The starting design is a 73-residue minibinder of three helices, set against a mostly helical face of its target, a tail assembly chaperone. Helix 2 supplies most of the interface, with support from helices 1 and 3. All structures and binding effects described here are computed, not measured.

Target sequence: MDLNNLKPTRAEEGAVMEVLHPDTEEVIEGMTVTLLGQDSSVFKNLKRRKQNAMLTRMSKGKKAVSMDADTLERDALDEVVALTVDWKGFELDGKKLPFNDENARMVYSEYEWLMQQAQEFVANRSNFF

Starting design: SRRRRERRERRMSRALRAFIAQIEALRAEGRVDRREIYAYFMYFEDYFTRYFASFGPEAKELFLRLLRAVEDA

Co-folded model of the target and the binder:
Amino acid sequence: MDLNNLKPTRAEEGAVMEVLHPDTEEVIEGMTVTLLGQDSSVFKNLKRRKQNAMLTRMSKGKKAVSMDADTLERDALDEVVALTVDWKGFELDGKKLPFNDENARMVYSEYEWLMQQAQEFVANRSNFF
Amino acid sequence: SRRRRERRERRMSRALRAFIAQIEALRAEGRVDRREIYAYFMYFEDYFTRYFASFGPEAKELFLRLLRAVEDA
């Protein structure tokens, strides 16, 4: 087997996740999210920046502002929003909901089941081969 | 699905409690190695963030307790 055929090239290009209904778990026809993978440069840069920020915070010790549940959610939203690069078939109040970072953050915040699907998709490297 | 998520959360909660206890024991013994603790913490932080929406309030609170323990080490 040529090792070049074993690279998750879709991690950088993006892979399409078919959205599942939160109750029935059936595919919602025409509703998709395009996600970058863990081996993408976007993810690697985000992870490096988070690691550096955490080390800086820890070097400050008792002077650092205490983290709380909202900070943990914000960090997780930052990651999944940064990895979301497109969607199709999203509507709100009967109108097409355009893809952008603000709308992605709102959607993941309000529809935790969708954030969960996106995170699990990203965590599974096989989705990006 | 629900059962896989529940197992993931129970495993995470158990691991978080164990790490907190280890930090506290090392601190009481005067044997803290901050570099090693930070490296191990970053592994937990990476996994916790990646599956954040799958964890309930208990695991999230335990993670915050771990963060405080690491900062105080």
């Amino acid at each position: 087997m040529d090792l070049n055929n074993l690279k998750p090239t879709r991690a950088e290009e993006g892979a399409v996740m078919e959205v599942l209904h939160p109750d029935t778990e059936e595919v919602i026809e025409g509703m998709t999210v395009t996600l970058l993978g863990q081996d993408s440069s976007v993810f690697k840069n985000l992870k490096r920046r988070k690691q550096n920020a955490m080390l800086t915070r820890m070097s400050k010790g008792k002077k650092a502002v205490s983290m709380d549940a909202d900070t943990l959610e914000r960090d997780a939203l930052d990651e999944v929003v940064a990895l979301t690069v497109d969607w199709k078939g999203f509507e709100l109040d009967g109108k097409k909901l355009p893809f952008n970072d603000e709308n992605a953050r709102m959607v993941y915040s309000e529809y935790e089941w969708l954030m969960q699907q996106a995170q699990e998709f990203v965590a599974n490297r096989s989705n990006f081969f | 699905s629900r059962r896989r998520r529940e197992r993931r959360e129970r495993r995470m909660s158990r691991a978080l409690r164990a790490f907190i206890a280890q930090i506290e024991a090392l601190r009481a013994e005067g044997r803290v190695d901050r570099r090693e603790i930070y490296a191990y913490f970053m592994y937990f932080e990476d996994y916790f963030t990646r599956y954040f929406a799958s964890f309930g309030p208990e695991a999230k609170e335990l993670f915050l307790r771990l963060l405080r323990a690491v900062e105080d080490a």

Along binder helix 2, Tyr38, Phe41 and Met42 cover a patch formed by target Gln51, Met54 and Met58, while binder Glu45 pairs with target Lys50. Further on, the backbones of binder Thr49, Phe52 and Ala53 hydrogen-bond to target Gln119. Helix 3 rests on target Met67, Asp68, Ala69 and Leu72, and Arg8 in helix 1 forms a salt bridge with target Glu120.

Changing Arg50 to Trp and Ala53 to Pro in the binder is expected to lower affinity sharply. In the starting design, Arg50 hydrogen-bonds to target Gln38, and Ala53 lies against target Met115 and Gln116. The mutant cannot be placed reliably on the target. Proline may distort the helix 2 backbone where it meets target Gln119, though the bulky tryptophan could also be responsible.

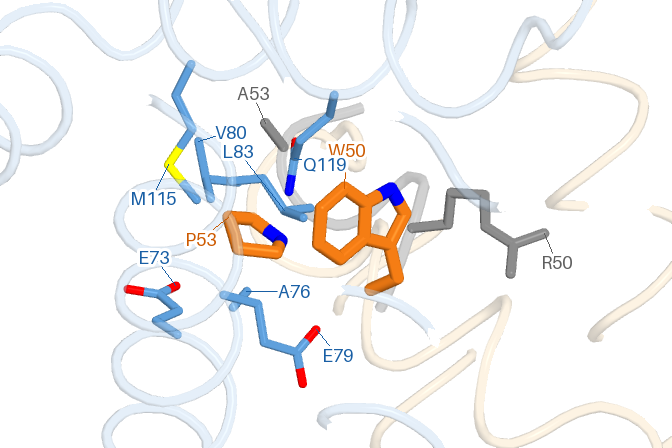
Arg50 to Trp and Ala53 to Pro near target Glu79, Met115 and Gln119, with old side chains gray, new ones orange and target residues blue. In every panel, a dashed line is a polar contact in that particular model; the text counts only contacts that most of the models share.

Replacing Glu45 with Tyr and Leu67 with His probably improves binding, according to the prediction. Position 45, in helix 2, trades its salt bridge for packing against target Lys50 and Met54 and a hydrogen bond to target Asp75. Tyrosine plausibly suits this mixed surface, offering both a broad ring and a polar tip. His67 keeps the leucine's contact with target Met67. Elsewhere, binder Phe48 gains target Leu72 and binder Arg50 leaves target Gln38. Both replacements are carried forward.

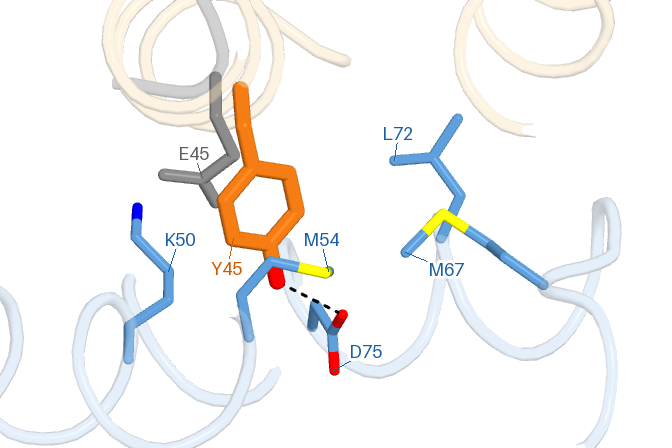
Glu45 to Tyr among target Lys50, Met54 and Asp75.

Due to Phe41 to Arg and Tyr45 to Ile, the predicted interaction is badly undermined. Phe41 normally lies on target Met54 and Met58, a nonpolar patch unlikely to welcome a charge, and isoleucine cannot make the tyrosine's hydrogen bond to target Asp75. No dependable complex emerges to distinguish these explanations.

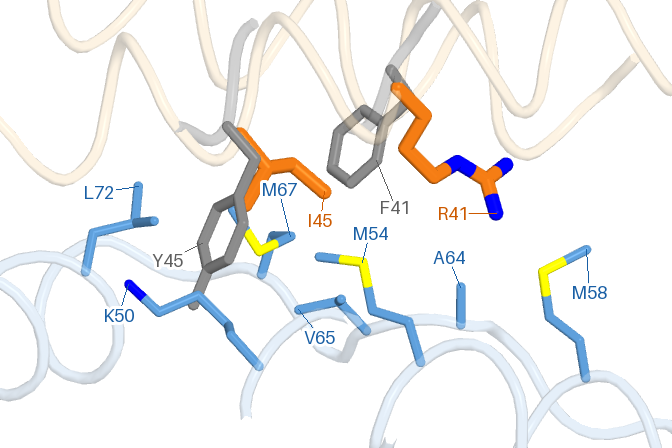
Phe41 to Arg and Tyr45 to Ile beside target Lys50, Met54 and Met58.

Incorporating Phe41 to Tyr and Met42 to Phe is predicted to boost affinity. Tyr41 keeps an aromatic ring on target Met54 and Met58. Phe42 touches target Gln51, whereas the methionine also reaches target Met54 and Leu55, so the local contacts do not explain the gain. Further off, binder Tyr51 meets target Glu120 and binder Lys60 meets target Leu72. This mutant becomes the best design so far.

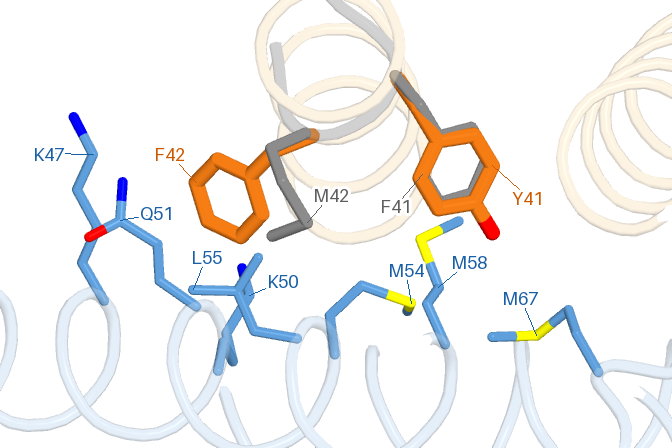
Phe41 to Tyr and Met42 to Phe with target Gln51, Met54, Leu55 and Met58.

The mutant with Arg50 to Trp and Phe63 to Tyr is modelled as a far worse binder than the best design so far, with no trustworthy placement. Arg50 sits near the like charge of target Lys47 but bonds through its backbone to target Gln119. Phe63, in helix 3, rests on target Leu72. A second setback involving Trp50 casts suspicion on that ring, although it is not tested alone.

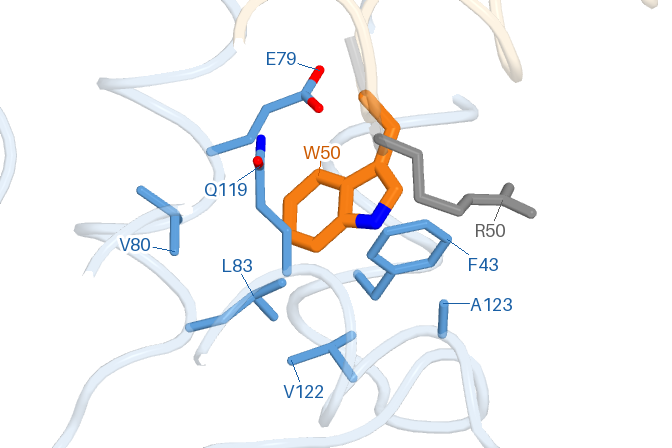
Arg50 to Trp near target Phe43, Glu79, Gln119 and Ala123.

Changing Ala53 to Leu and Leu64 to Phe is expected to lower affinity greatly. Both larger side chains make more contact, Leu53 adding target Glu112 and Phe64 adding target Leu72. However, binder Phe52 loses its contact with target Met115 and its backbone hydrogen bond to target Gln119. The added bulk may shift the end of helix 2, costing more than the new contacts return.

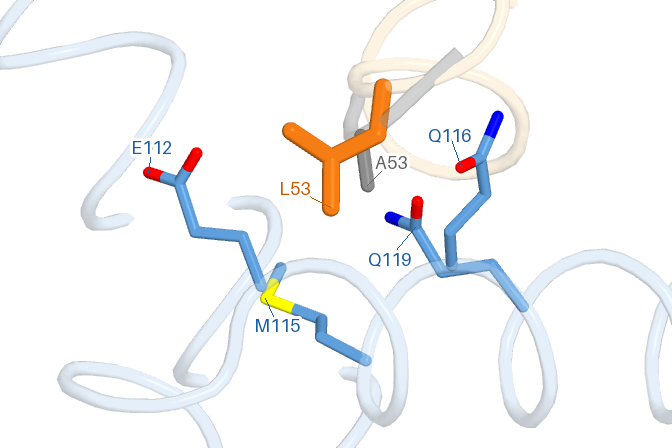
Ala53 to Leu against target Glu112, Met115, Gln116 and Gln119.

Tyr45 to Gly together with Glu71 to Tyr is predicted to impair binding severely, and the arrangement of the complex becomes uncertain. Glycine removes a ring that touches target Lys50, Met54, Met67 and Asp75, and it also tends to loosen helices. Glu71, near the end of helix 3, only grazes target Lys62, which makes position 45 the likelier cause.

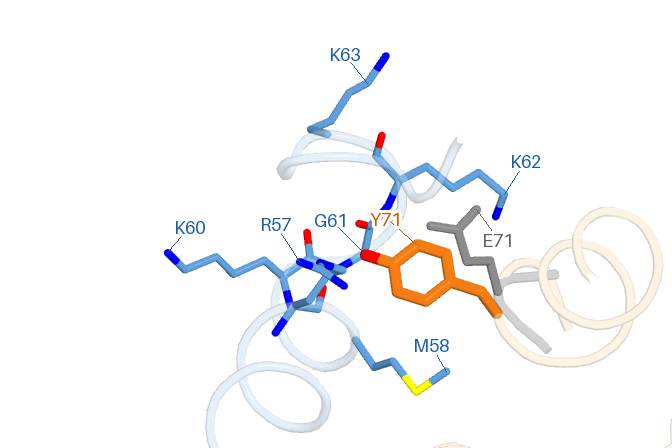
Glu71 to Tyr, laid onto the earlier design's pose, near target Met58, Gly61 and Lys62.

Due to Phe52 to Met, Lys60 to Pro and Leu64 to Phe, the computed interaction is heavily undermined, leaving no clear binding mode. Phe52 ordinarily nestles among target Leu72, Glu73, Ala76 and Met115, while binder Lys60 and Leu64 cover the target stretch from Met67 to Leu72. Flexible methionine may fill the ring's place poorly, and proline may disturb helix 3.

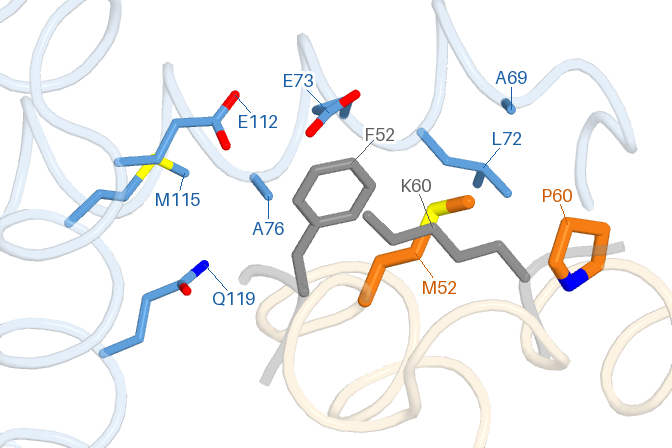
Phe52 to Met and Lys60 to Pro around target Leu72, Glu73, Ala76 and Met115.

Incorporating Phe52 to Leu, Leu64 to Pro and Asp72 to Ala is predicted to reduce affinity steeply. These remove the ring at position 52, put a helix breaker where the binder meets target Met67, Asp68 and Ala69, and delete binder Asp72's salt bridge to target Lys62. Any of these could matter, and the modelled complex is too uncertain to say which.

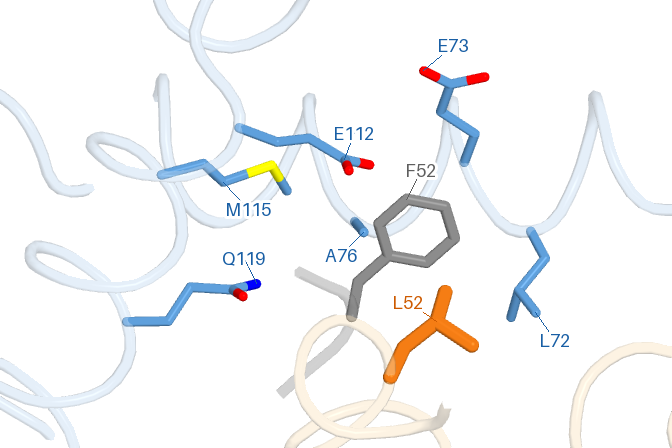
Phe52 to Leu, superimposed on the earlier design's pose, with target Leu72, Glu73 and Ala76.

The mutant carrying Tyr45 to Phe, Phe52 to Leu and Leu64 to Met is predicted to bind far worse than the best design so far, and it finds no convincing fit. Each replacement looks conservative. Yet Phe45 lacks the hydroxyl that bonds to target Asp75, and Leu52 lacks a flat ring, suggesting that hydrophobic character alone is not enough across these positions.

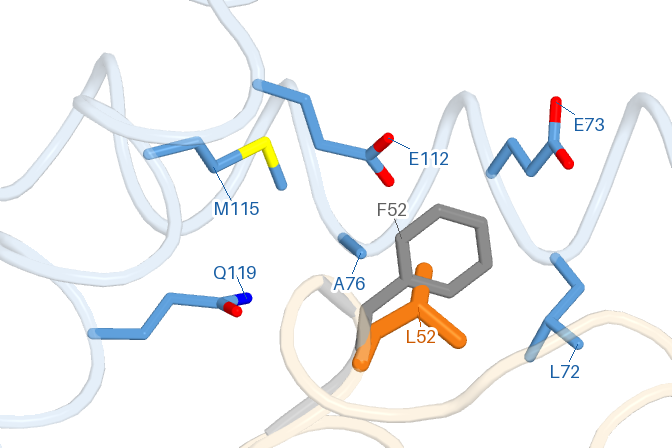
Phe52 to Leu beside target Leu72, Ala76, Met115 and Gln119.

Asp46 to Gly and Ala53 to Ile in the binder are expected to lower affinity substantially. Gly46 removes a like charge near target Glu79 but makes no lasting contact. Ile53 reaches target Glu112, while binder Phe52 loses target Met115, and binder Arg8 and Tyr51 both lose target Glu120. As with leucine, a larger residue at position 53 seems to unsettle its neighbours, though glycine may also weaken the helix.

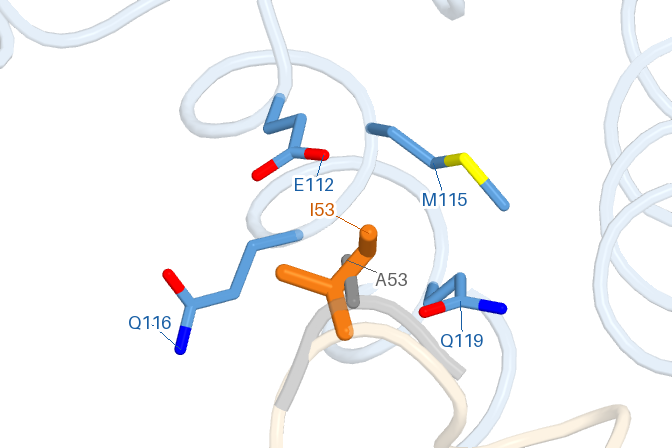
Ala53 to Ile facing target Glu112, Met115, Gln116 and Gln119.

Phe42 to Val with Asp46 to Tyr probably impairs binding, by the model's estimate. Tyr46 lies along target Lys47 and Lys50 and hydrogen-bonds to the backbone of the former. Val42 touches target Met54 instead of Gln51, and binder Tyr41 loses its hold on that methionine. The new contacts at position 46 may not make up for poorer aromatic packing nearby.

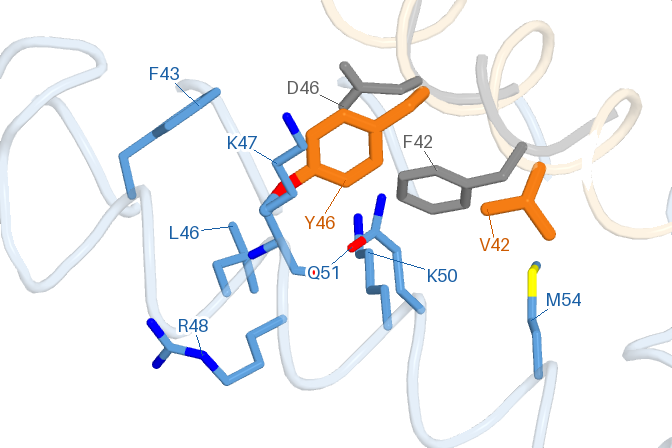
Phe42 to Val and Asp46 to Tyr with target Lys47, Lys50, Gln51 and Met54.

Due to Tyr45 to Asn and Thr49 to Val, the modelled interaction is greatly undermined, and the binder's position is unresolved. Asparagine is probably too short to span target Met54, Met67 and Asp75 as tyrosine does. Valine is close in shape to Thr49, which sits on target Asp75 and Ala76, so the lost ring is the more plausible cause.

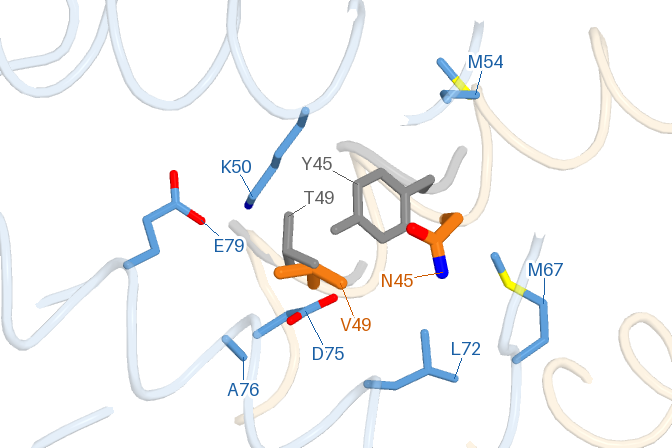
Tyr45 to Asn and Thr49 to Val near target Met54, Asp75, Ala76 and Glu79.

Incorporating Tyr41 to Phe and Asp46 to Gln is predicted to reduce affinity. Gln46 removes the negative charge near target Glu79 and leans on target Lys47, while Phe41 keeps target Met54 but loses Met58. Either the tyrosine hydroxyl or the aspartate may be useful, and relieving an apparent charge clash is not enough to help this mutant.

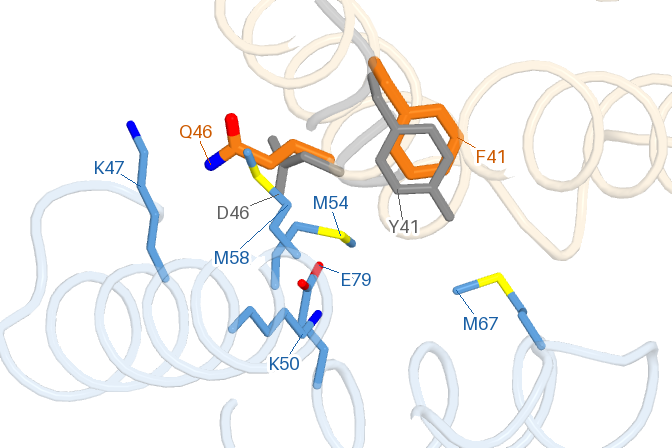
Tyr41 to Phe and Asp46 to Gln among target Lys47, Met54, Met58 and Glu79.

With Phe42 to Ser and Ala53 to Ile, the mutant is computed to be a much worse binder than the best design so far. Ser42 hardly reaches target Gln51, where the ring rests in the parent. Ile53 exchanges target Met115 for Glu112, and binder Phe52 loses both target Met115 and its backbone bond to target Gln119. This again suggests crowding at position 53, perhaps compounded by a gap at position 42.

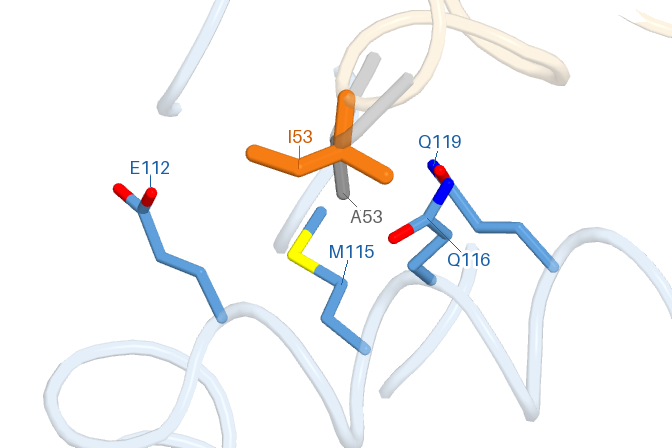
Ala53 to Ile alongside target Glu112, Met115, Gln116 and Gln119.

Changing Arg50 to Pro and Val70 to Glu is expected to lower affinity drastically, and no credible complex results. Proline may deform the turn of helix 2 that bonds to target Gln119. Glutamate brings a charge to the spot in helix 3 where Val70 makes a nonpolar contact with target Met58.

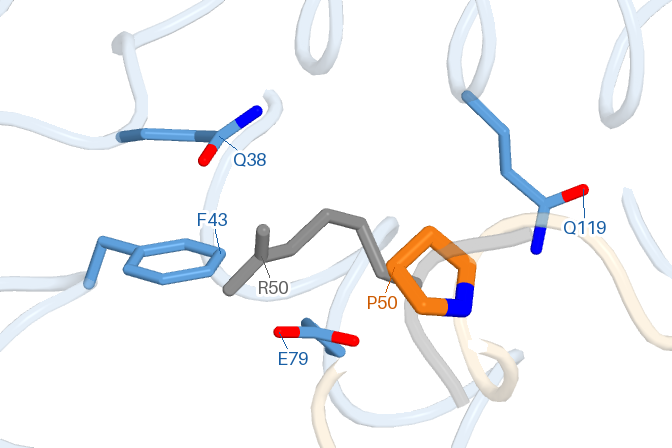
Arg50 to Pro near target Gln38, Phe43, Glu79 and Gln119.

Tyr51 to Phe plus Phe52 to Arg probably impairs binding by a wide margin, with the prediction unable to seat the binder firmly. Position 51 loses its hydroxyl beside target Glu120 and Ala123. Arg52 might in principle pair with target Glu73, but a long charged chain seems a poor substitute for a ring against target Leu72 and Ala76.

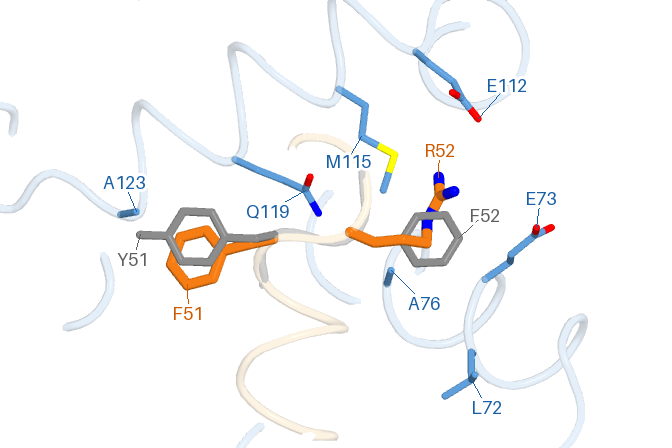
Tyr51 to Phe and Phe52 to Arg with target Leu72, Glu73, Ala76 and Ala123.

Due to Arg8 to Leu and Thr49 to Ser, the predicted interaction is seriously undermined, and where the binder sits is left in doubt. Leucine cannot form the salt bridge that ties helix 1 to target Glu120. Serine lacks the threonine's methyl group, which may leave a gap against target Asp75 and Ala76. Either loss could explain the drop.

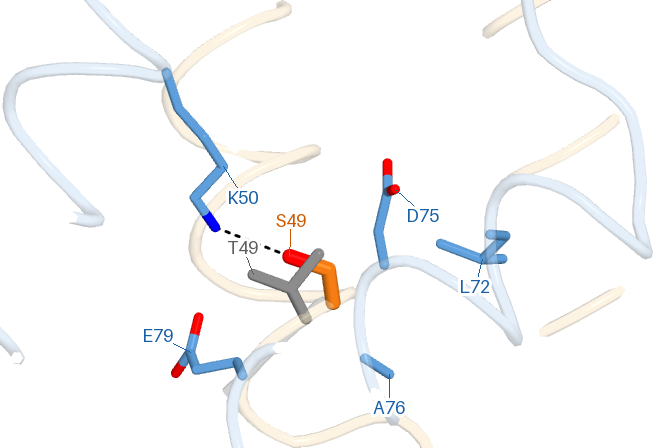
Thr49 to Ser beside target Asp75, Ala76 and Glu79.

Incorporating Tyr38 to Gly, Thr49 to Val and Phe52 to His is predicted to boost affinity. Val49 keeps target Asp75 and Ala76 and adds Glu79. His52 gives up target Met115 but holds a flat ring against target Leu72, Glu73 and Ala76, and both positions retain their backbone bonds to target Gln119. Gly38 only brushes target Leu55 and Met58, yet binder Arg34 now hydrogen-bonds to that methionine's backbone, perhaps using the room left by tyrosine. Binder Arg50 also gains a salt bridge to target Glu79. All three replacements are kept, and none can be credited alone.

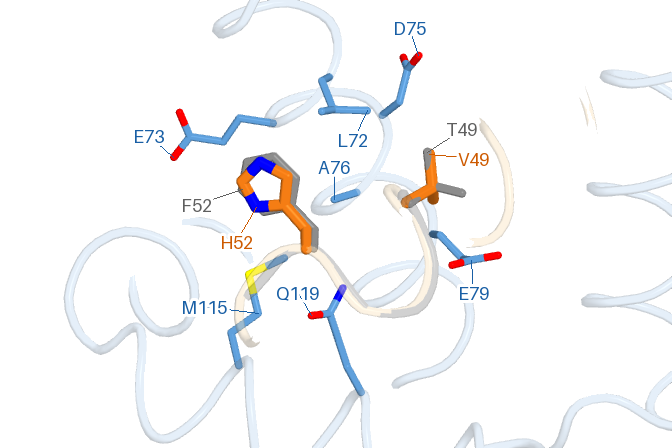
Phe52 to His and Thr49 to Val among target Leu72, Glu73, Asp75, Ala76 and Glu79.

This last mutant is the best design overall, and it is predicted to bind far better than the starting design, with a confidently modelled interface. It carries Tyr38 to Gly, Phe41 to Tyr, Met42 to Phe, Glu45 to Tyr, Thr49 to Val, Phe52 to His and Leu67 to His.

Final design: SRRRRERRERRMSRALRAFIAQIEALRAEGRVDRREIGAYYFYFYDYFVRYHASFGPEAKELFLRLHRAVEDA

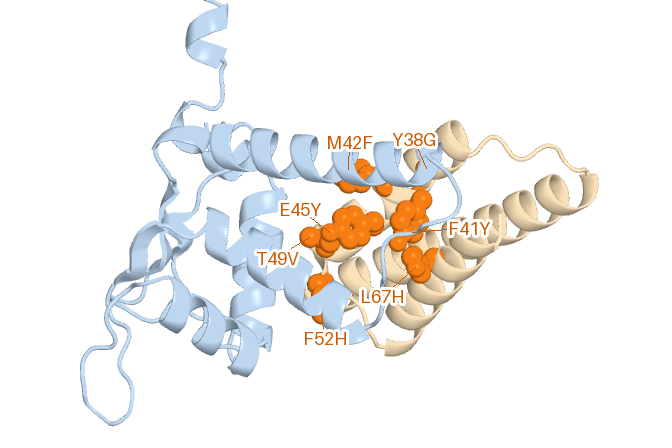
The whole final complex, with the target pale blue, the binder pale orange and the side chains that differ from the start as orange spheres.

Because the replacements all come in groups, the preference at any one position is an inference. The predictions favor a binder whose helix 2 lays aromatic rings at positions 41, 42 and 45 around target Met54, with Tyr45 also bonding to target Asp75. Further along, they favor a compact branched residue at 49, arginine at 50 near target Glu79, a flat ring such as His or Phe at 52, and a small alanine at 53, all four bonding through their backbones to target Gln119. Binder Arg8 and Asp46 pair with target Glu120 and Lys47, respectively, while nonpolar Phe63, Leu64 and Val70 in helix 3 cover target Met58, Met67 and Leu72. The predictions argue against losing the rings at binder positions 42, 45 or 52, adding bulk at 50 or 53, placing charges at 41 or 70, and putting proline into the contacting helices.